Designing a minibinder against Csa5

The surface this binder covers is mostly helical. An exposed phenylalanine and tryptophan lie among acidic side chains and arginines, and a group of isoleucines continues the nonpolar ground to one side. It belongs to Csa5, a type I-A CRISPR-associated protein from a Nitrososphaeria archaeon.

Target sequence: MNPEAEESVEEKFSEIVNMLRFFSKIRRYSFLDRIGNALNYETIEFALWEAIRTFRSIYDSAKIEKIDNKERRYYEEDGKTYILPKIPEESQIIEFLRLAREEIGVARRLAIRALSFPYIVKEEE

The starting minibinder, 82 residues long: MNIEEIVKENEEYFEEIAKEVYEKADTEEEAFKIMSPFLRFLYRLYFKAKTPEDRKKIDKILRAAFKKFKEAYERRMKEKRR

This is the structural model for those sequences.
């Protein structure tokens, strides 16, 4: 897959990518390492499901602020506060897994890129 | 969502998967592949659950499933060395 097609895949699966980059930012690399070094589809699938389960658990316990009818959720660790990205939609998860089943290299490269480019909160003003 | 009904309907399948792991799995990877349809079902159920309480119930089932499958695999490995 050429670099331009990979950028299109990142845009299509941006919610998953942002979740993985969030884990990179908070220095919880295990999911990215498992996906990035995966030798088979099942490793990718269940590392992703575990990442989603862990992220949902963080989301369930996150502090919520409501500003101008918009909710923001925050994760706090070691005196630092991080804005949580959106929970990936189920349709995006299923489609990503379908693509990864056909070619695991796509999922591996996305995880490797998330390790290199951690989640950067962009101002949405 | 009726988590108790879903658990009850899947108990026989859960036991069949554990039995298959005990009978066939020679590696952890093979055990994991045998478990994967059931684990996938549980992860999807966890994701679709609408309340934190339901997610906690499903999480307990996930942990129990991993433990039971691991025990079945370890029993097979121990008995193969007799």
């Amino acid at each position: 897959m050429n670099p331009e097609a990979e950028e299109s895949v990142e845009e299509k699966f941006s919610e998953i990518v942002n979740m993985l980059r969030f884990f990179s930012k908070i220095r919880r690399y295990s999911f990215l390492d498992r996906i990035g070094n995966a030798l088979n589809y099942e490793t990718i699938e269940f590392a992703l499901w575990e990442a989603i389960r862990t992220f949902r658990s963080i989301y369930d316990s996150a502090k919520i602020e409501k500003i101008d009818n918009k909710e923001r959720r925050y994760y706090e660790e070691d005196g630092k506060t991080y804005i949580l990205p959106k929970i990936p939609e189920e349709s995006q998860i299923i489609e990503f897994l379908r693509l990864a089943r056909e070619e695991i290299g796509v999922a591996r490269r996305l995880a490797i890129r998330a390790l290199s480019f951690p989640y950067i909160v962009k101002e949405e003003e | 969502m009726n988590i108790e009904e879903i658990v009850k309907e899947n108990e026989e399948y859960f036991e069949e998967i554990a039995k298959e792991v005990y009978e066939k799995a020679d590696t952890e990877e093979e055990a994991f592949k045998i478990m994967s349809p059931f684990l996938r079902f549980l992860y999807r159920l966890y994701f679709k659950a609408k309340t934190p309480e339901d997610r906690k119930k499903i999480d307990k089932i996930l942990r129990a499933a991993f433990k039971k499958f691991k025990e079945a695999y370890e029993r097979r490995m121990k008995e193969k060395r007799r």

The binder's second helix lies across the target's Phe46 and Trp49, while its third helix meets the target's Arg53, Arg56 and Asp60. Every verdict on binding here, like every structure, comes from computation rather than measurement. Each candidate is made by editing the parent, the best binder so far, and is compared with it.

What happens if we make E29L and R44G in the second helix and R55H in the third? The candidate ranks far worse. In the parent, Glu29 hydrogen-bonds to the target's Asn40, Arg44 meets target Trp49 and pairs with Glu90, and Arg55 pairs with target Asp60. The edited binder cannot be placed reliably, so we can suspect the lost charges but cannot single one out.

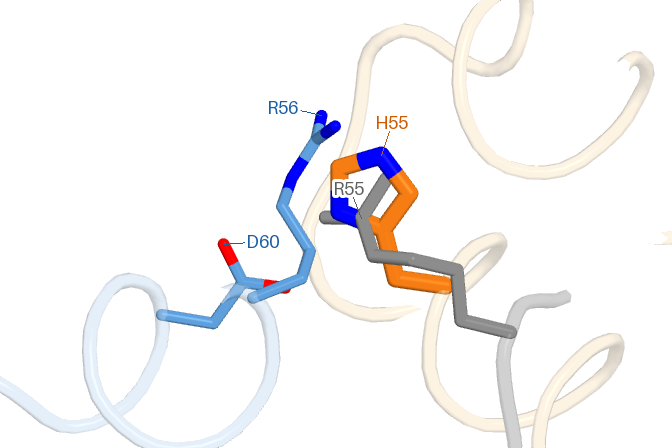
R55H beside target Arg56 and Asp60, with the old side chain gray, the new one orange and target residues blue. Dashes in these pictures mark polar contacts in a single prediction; the description keeps to bonds found in a majority of the models.

How about L39M, Y43Q and Y46F, all in the second helix? Predicted binding is weaker. Binder positions 39 and 46 keep their partners, but where Tyr43 touched the target's Phe46, Trp49 and Arg53 and hydrogen-bonded to Glu50, glutamine reaches only Trp49. That is a plausible cause, though the edits are not separated.

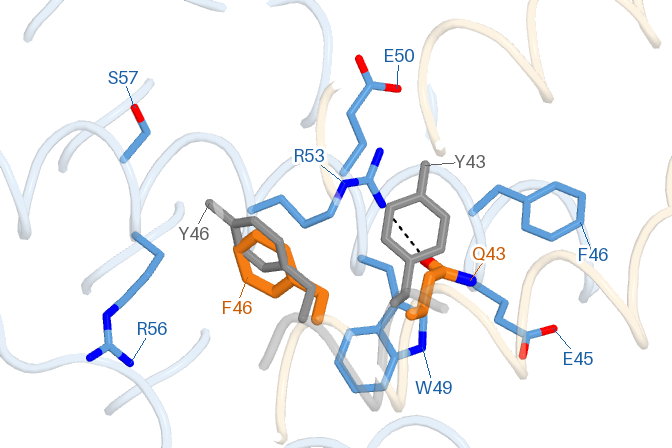
Y43Q and Y46F near target Phe46, Trp49, Glu50, Arg53 and Arg56.

What do F32Y, Y43H and Y46H do on the same helix? This candidate ranks better and becomes the parent. Tyr32 keeps the old contact with target Phe46 and extends to Glu42 and Thr43. His43 preserves the tyrosine's contacts, including the hydrogen bond to target Glu50, and now rests against that residue too. His46 stays on target Arg53 and Arg56. Compact polar rings may suit this mixed surface, but the gain belongs to the set.

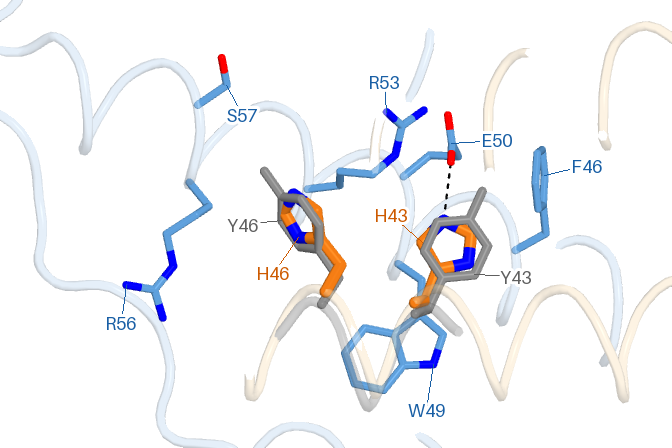
Y43H and Y46H facing target Phe46, Trp49, Glu50, Arg53 and Arg56.

Does one carbon matter, as in E29D? It does: the design ranks worse. The parent's Glu29 lies against the target's loop residues Leu39 and Asn40, with a backbone hydrogen bond to the latter. Aspartate merely touches Asn40. Since the charge is unchanged, reach is the likely difference.

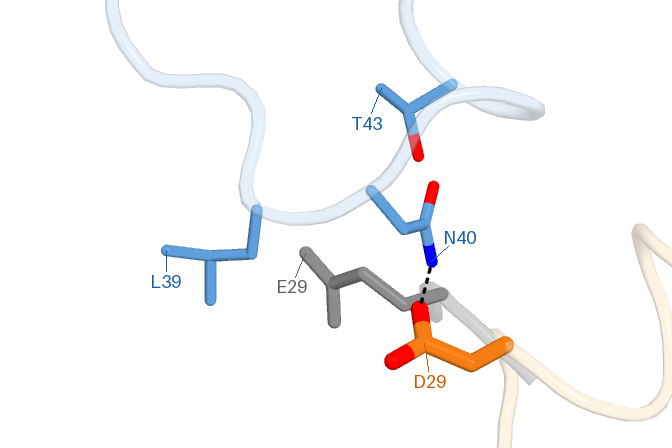
E29D beside target Leu39, Asn40 and Thr43.

What follows from F47S, near the end of the second helix? The candidate is predicted to bind far more weakly. The binder's Phe47 sits among the target's Trp49, Ile52, Ile87, Glu90 and Ile93, and serine retains only Trp49. A small polar side chain presumably leaves this largely hydrophobic patch uncovered.

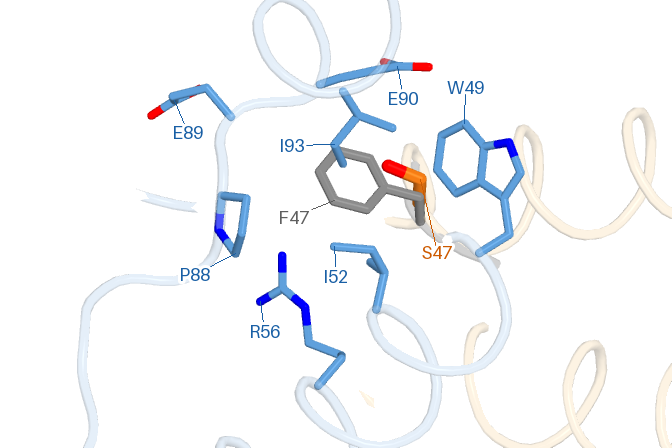
F47S among target Trp49, Ile52, Glu90 and Ile93.

And if F66Y adds a hydroxyl to a ring in the third helix? It ranks worse. Phe66 rests on the target's Phe46, whereas tyrosine gives up that contact for a hydrogen bond to target Glu50. The binder's Glu29 also loses part of its hold on the target loop. The new bond apparently does not repay these losses.

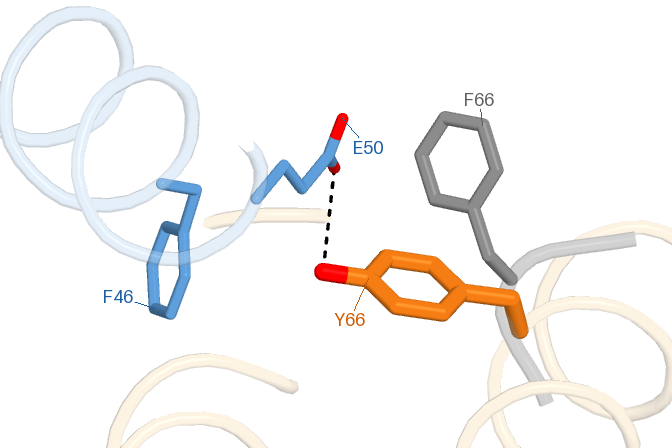
F66Y with target Phe46 and Glu50.

Where do K33E and L39I in the second helix, with D59G in the third, leave us? With weaker predicted binding. Glu33 gains a hydrogen bond to target Asn40, but puts an acid where lysine lay against target Glu42. Ile39 still touches target Phe46. Gly59 loses the aspartate's salt bridge to target Arg53. Either charge change could be responsible.

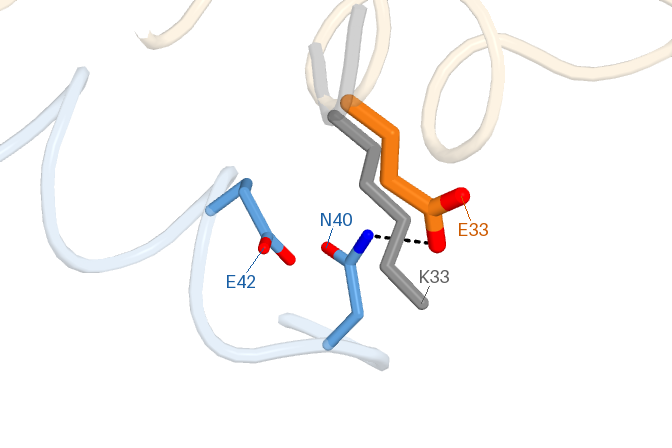
K33E near target Asn40 and Glu42.

What does H43V do in the middle of the interface? The result ranks far worse. His43 touches the target's Phe46, Trp49, Glu50 and Arg53 and hydrogen-bonds to Glu50, while valine keeps only Trp49. It has no polar group for that bond and is probably too short to span the site.

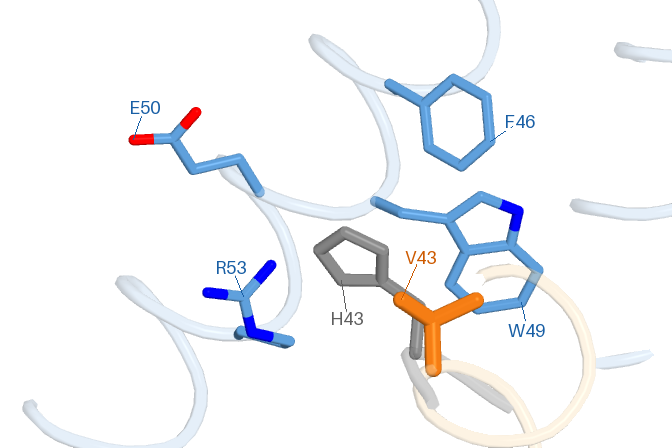
H43V facing target Phe46, Trp49, Glu50 and Arg53.

Back in the third helix, how does F66M fare? It ranks about the same, and the parent stays. Methionine lies against target Phe46 just as phenylalanine does. Taken with the tyrosine result, this suggests that binder position 66 needs a nonpolar contact more than it needs a ring.

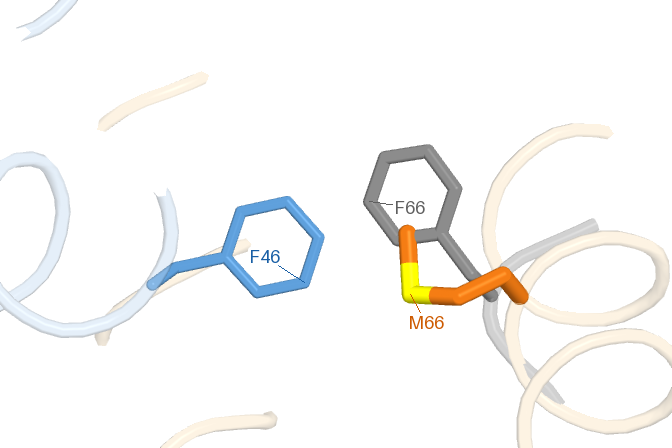
F66M beside target Phe46.

What if R63E reverses a charge on that helix? The candidate is predicted to bind more tightly, and the edit is carried forward. The binder's Arg63 sat close to the target's Arg53, positive beside positive, and Glu63 forms a salt bridge with it. Turning repulsion into attraction is the natural explanation.

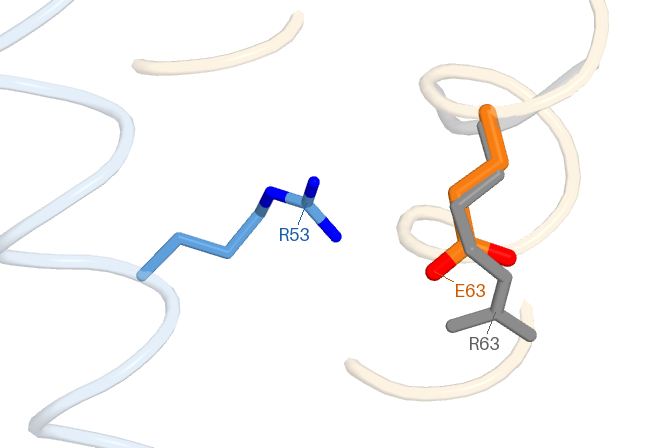
R63E beside target Arg53.

From this new parent, what comes of E29D, M35F and H46Y in the second helix? The combination ranks far worse. Asp29 loses target Leu39 and only grazes Asn40, echoing its earlier showing. Binder position 35 has no lasting contact before or after. Tyr46 keeps the histidine's partners and adds a hydrogen bond to the backbone of target Arg53. Meanwhile the binder's Tyr32 loses target Thr43, along with Arg34, to which it hydrogen-bonds in this parent. This candidate alone cannot divide the blame.

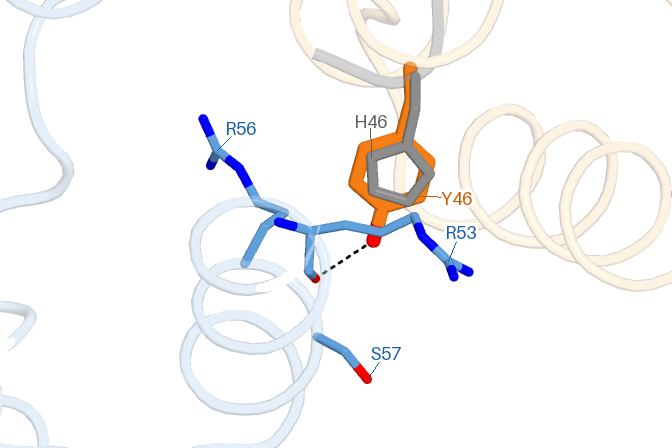
H46Y near target Arg53, Arg56 and Ser57.

How does R40I in the second helix work out alongside P52Q and D59G in the third? Modelled binding is much weaker. Ile40 touches target Glu45 and Trp49 but lacks the arginine's salt bridge to Glu45. Gln52 lies on target Asp60 as proline did, and Gly59 again gives up the bridge to target Arg53. The lost ion pairs are likely contributors, and glycine may also loosen the helix.

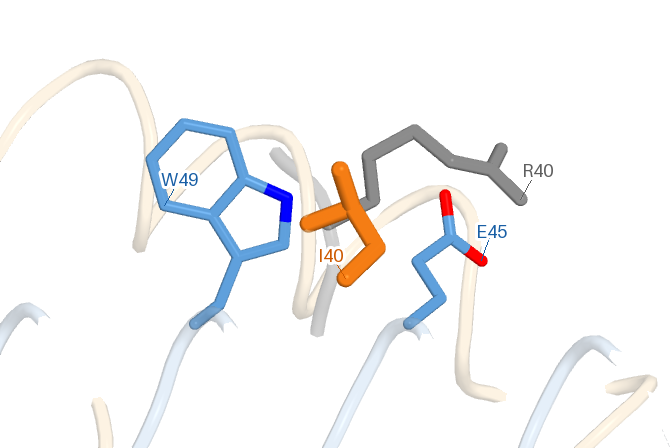
R40I with target Glu45 and Trp49.

What should we expect from S36M, H43N and H46N along the second helix? They rank far worse together. Met36 extends from the serine's partner, target Glu42, to Glu45 and Phe46. Asn43 keeps target Trp49 and hydrogen-bonds to Arg53, but leaves Phe46 and Glu50, while Asn46 loses target Arg56. The added packing seems unable to make up for the missing rings.

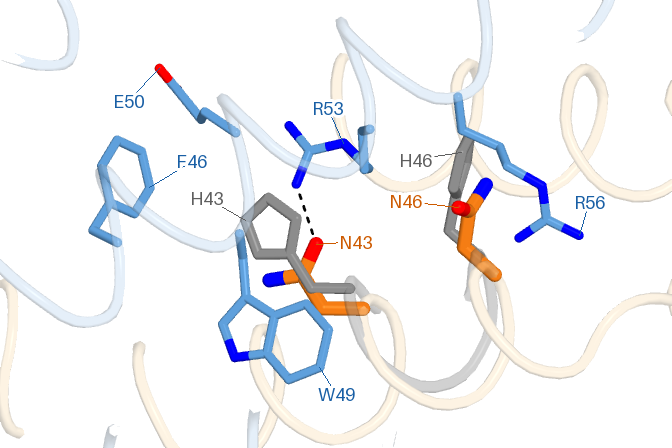
H43N and H46N facing target Phe46, Trp49, Glu50, Arg53 and Arg56.

And Y32R and S36N in the second helix, with R55K in the third? This design is expected to bind far more weakly. Tyr32 lies against the target's Arg34, Glu42, Thr43 and Phe46; arginine loses Arg34 and scarcely brushes the rest. Asn36 swaps packing on target Glu42 for a hydrogen bond to its backbone, and Lys55 reproduces the contacts of Arg55. Suspicion falls on Y32R, although it is not tested alone.

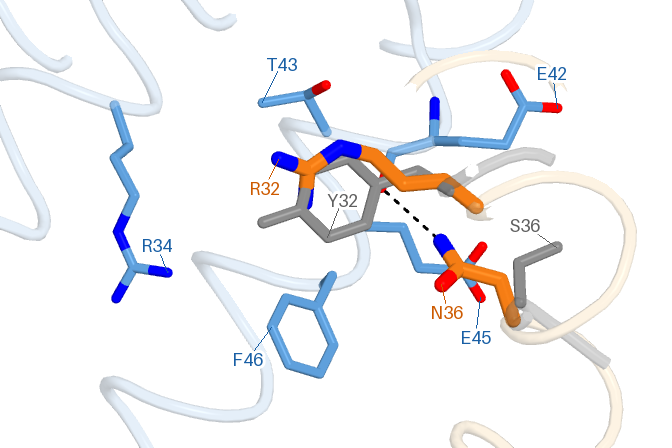
Y32R and S36N near target Arg34, Glu42, Thr43 and Phe46.

What about H43N with K48R and P52K, which flank the turn into the third helix? The ranking is much worse. Arg48 keeps the salt bridge to target Glu90, and Lys52 keeps the contact with target Asp60. Asn43 once more trades target Phe46 and Glu50 for a hydrogen bond to Arg53. Polarity alone may not replace histidine, though removing a proline at the start of a helix could matter too.

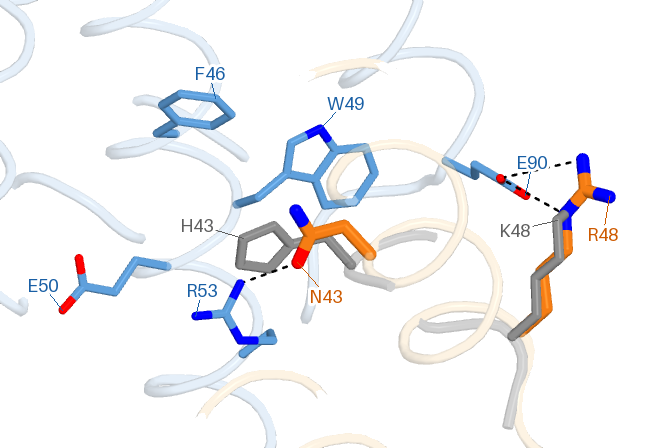
H43N and K48R with target Phe46, Trp49, Glu50, Arg53 and Glu90.

What does H46Y, a return to the starting residue, do by itself? Predicted binding is far weaker. Both rings lie against target Arg53 and Arg56, and tyrosine even adds a hydrogen bond to the Arg53 backbone. The binder's Tyr32 loses target Glu42, but the contacts do not explain so large a drop. The single edit does show that histidine is preferred to tyrosine in this parent.

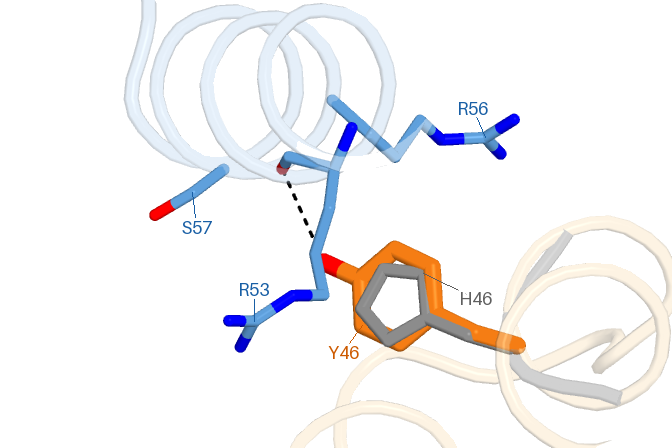
H46Y beside target Arg53, Arg56 and Ser57.

How does the charge reversal R55D play out in the third helix? It ranks far worse. The binder's Arg55 lies against the like-charged target Arg56, but also forms a salt bridge with target Asp60. No dependable placement emerges for the candidate, so we can only infer that aspartate would break the bridge and repel Asp60.

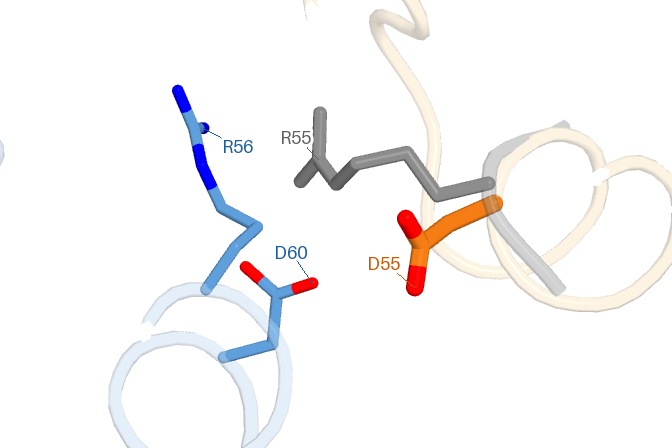
R55D, laid onto the parent's pose, near target Arg56 and Asp60.

The best design overall carries F32Y, Y43H, Y46H and R63E. It ranks far better than the start, and its interface is predicted with confidence.

Its sequence: MNIEEIVKENEEYFEEIAKEVYEKADTEEEAYKIMSPFLRFLHRLHFKAKTPEDRKKIDKILEAAFKKFKEAYERRMKEKRR

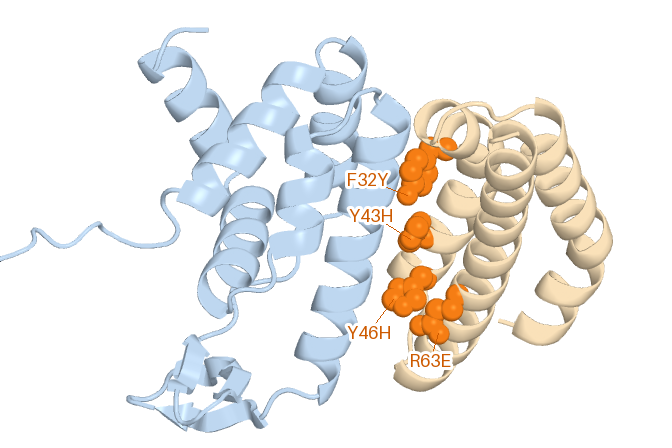
The final complex, with the target pale blue, the binder pale orange and side chains that differ from the start as orange spheres.

So what does this target want from a binder? The predictions favor a row of rings along the second helix. Phe47 covers the target's isoleucine patch, His43 spans target Phe46 and Trp49 while hydrogen-bonding to Glu50, and His46 lies against target Arg53 and Arg56. Single edits support each of these. Tyr32, reaching from target Arg34 to Phe46, also appears useful, though its evidence comes from combined edits. At binder position 66, either phenylalanine or methionine supplies the nonpolar contact.

Around this core, the predictions favor the reach of glutamate at binder position 29, along with complementary charges: acids at 59 and 63 facing target Arg53, and bases at 40 facing target Glu45, at 44 and 48 facing target Glu90, and at 55 facing target Asp60. Among these pairings, only positions 55 and 63 are tested alone.

The predictions argue against small side chains at binder positions 43 and 47, tyrosine at 46 or 66, and aspartate at 29 or 55. They also counsel against judging an edit by a new hydrogen bond alone, or reversing a charge without considering all of its neighbors on the target.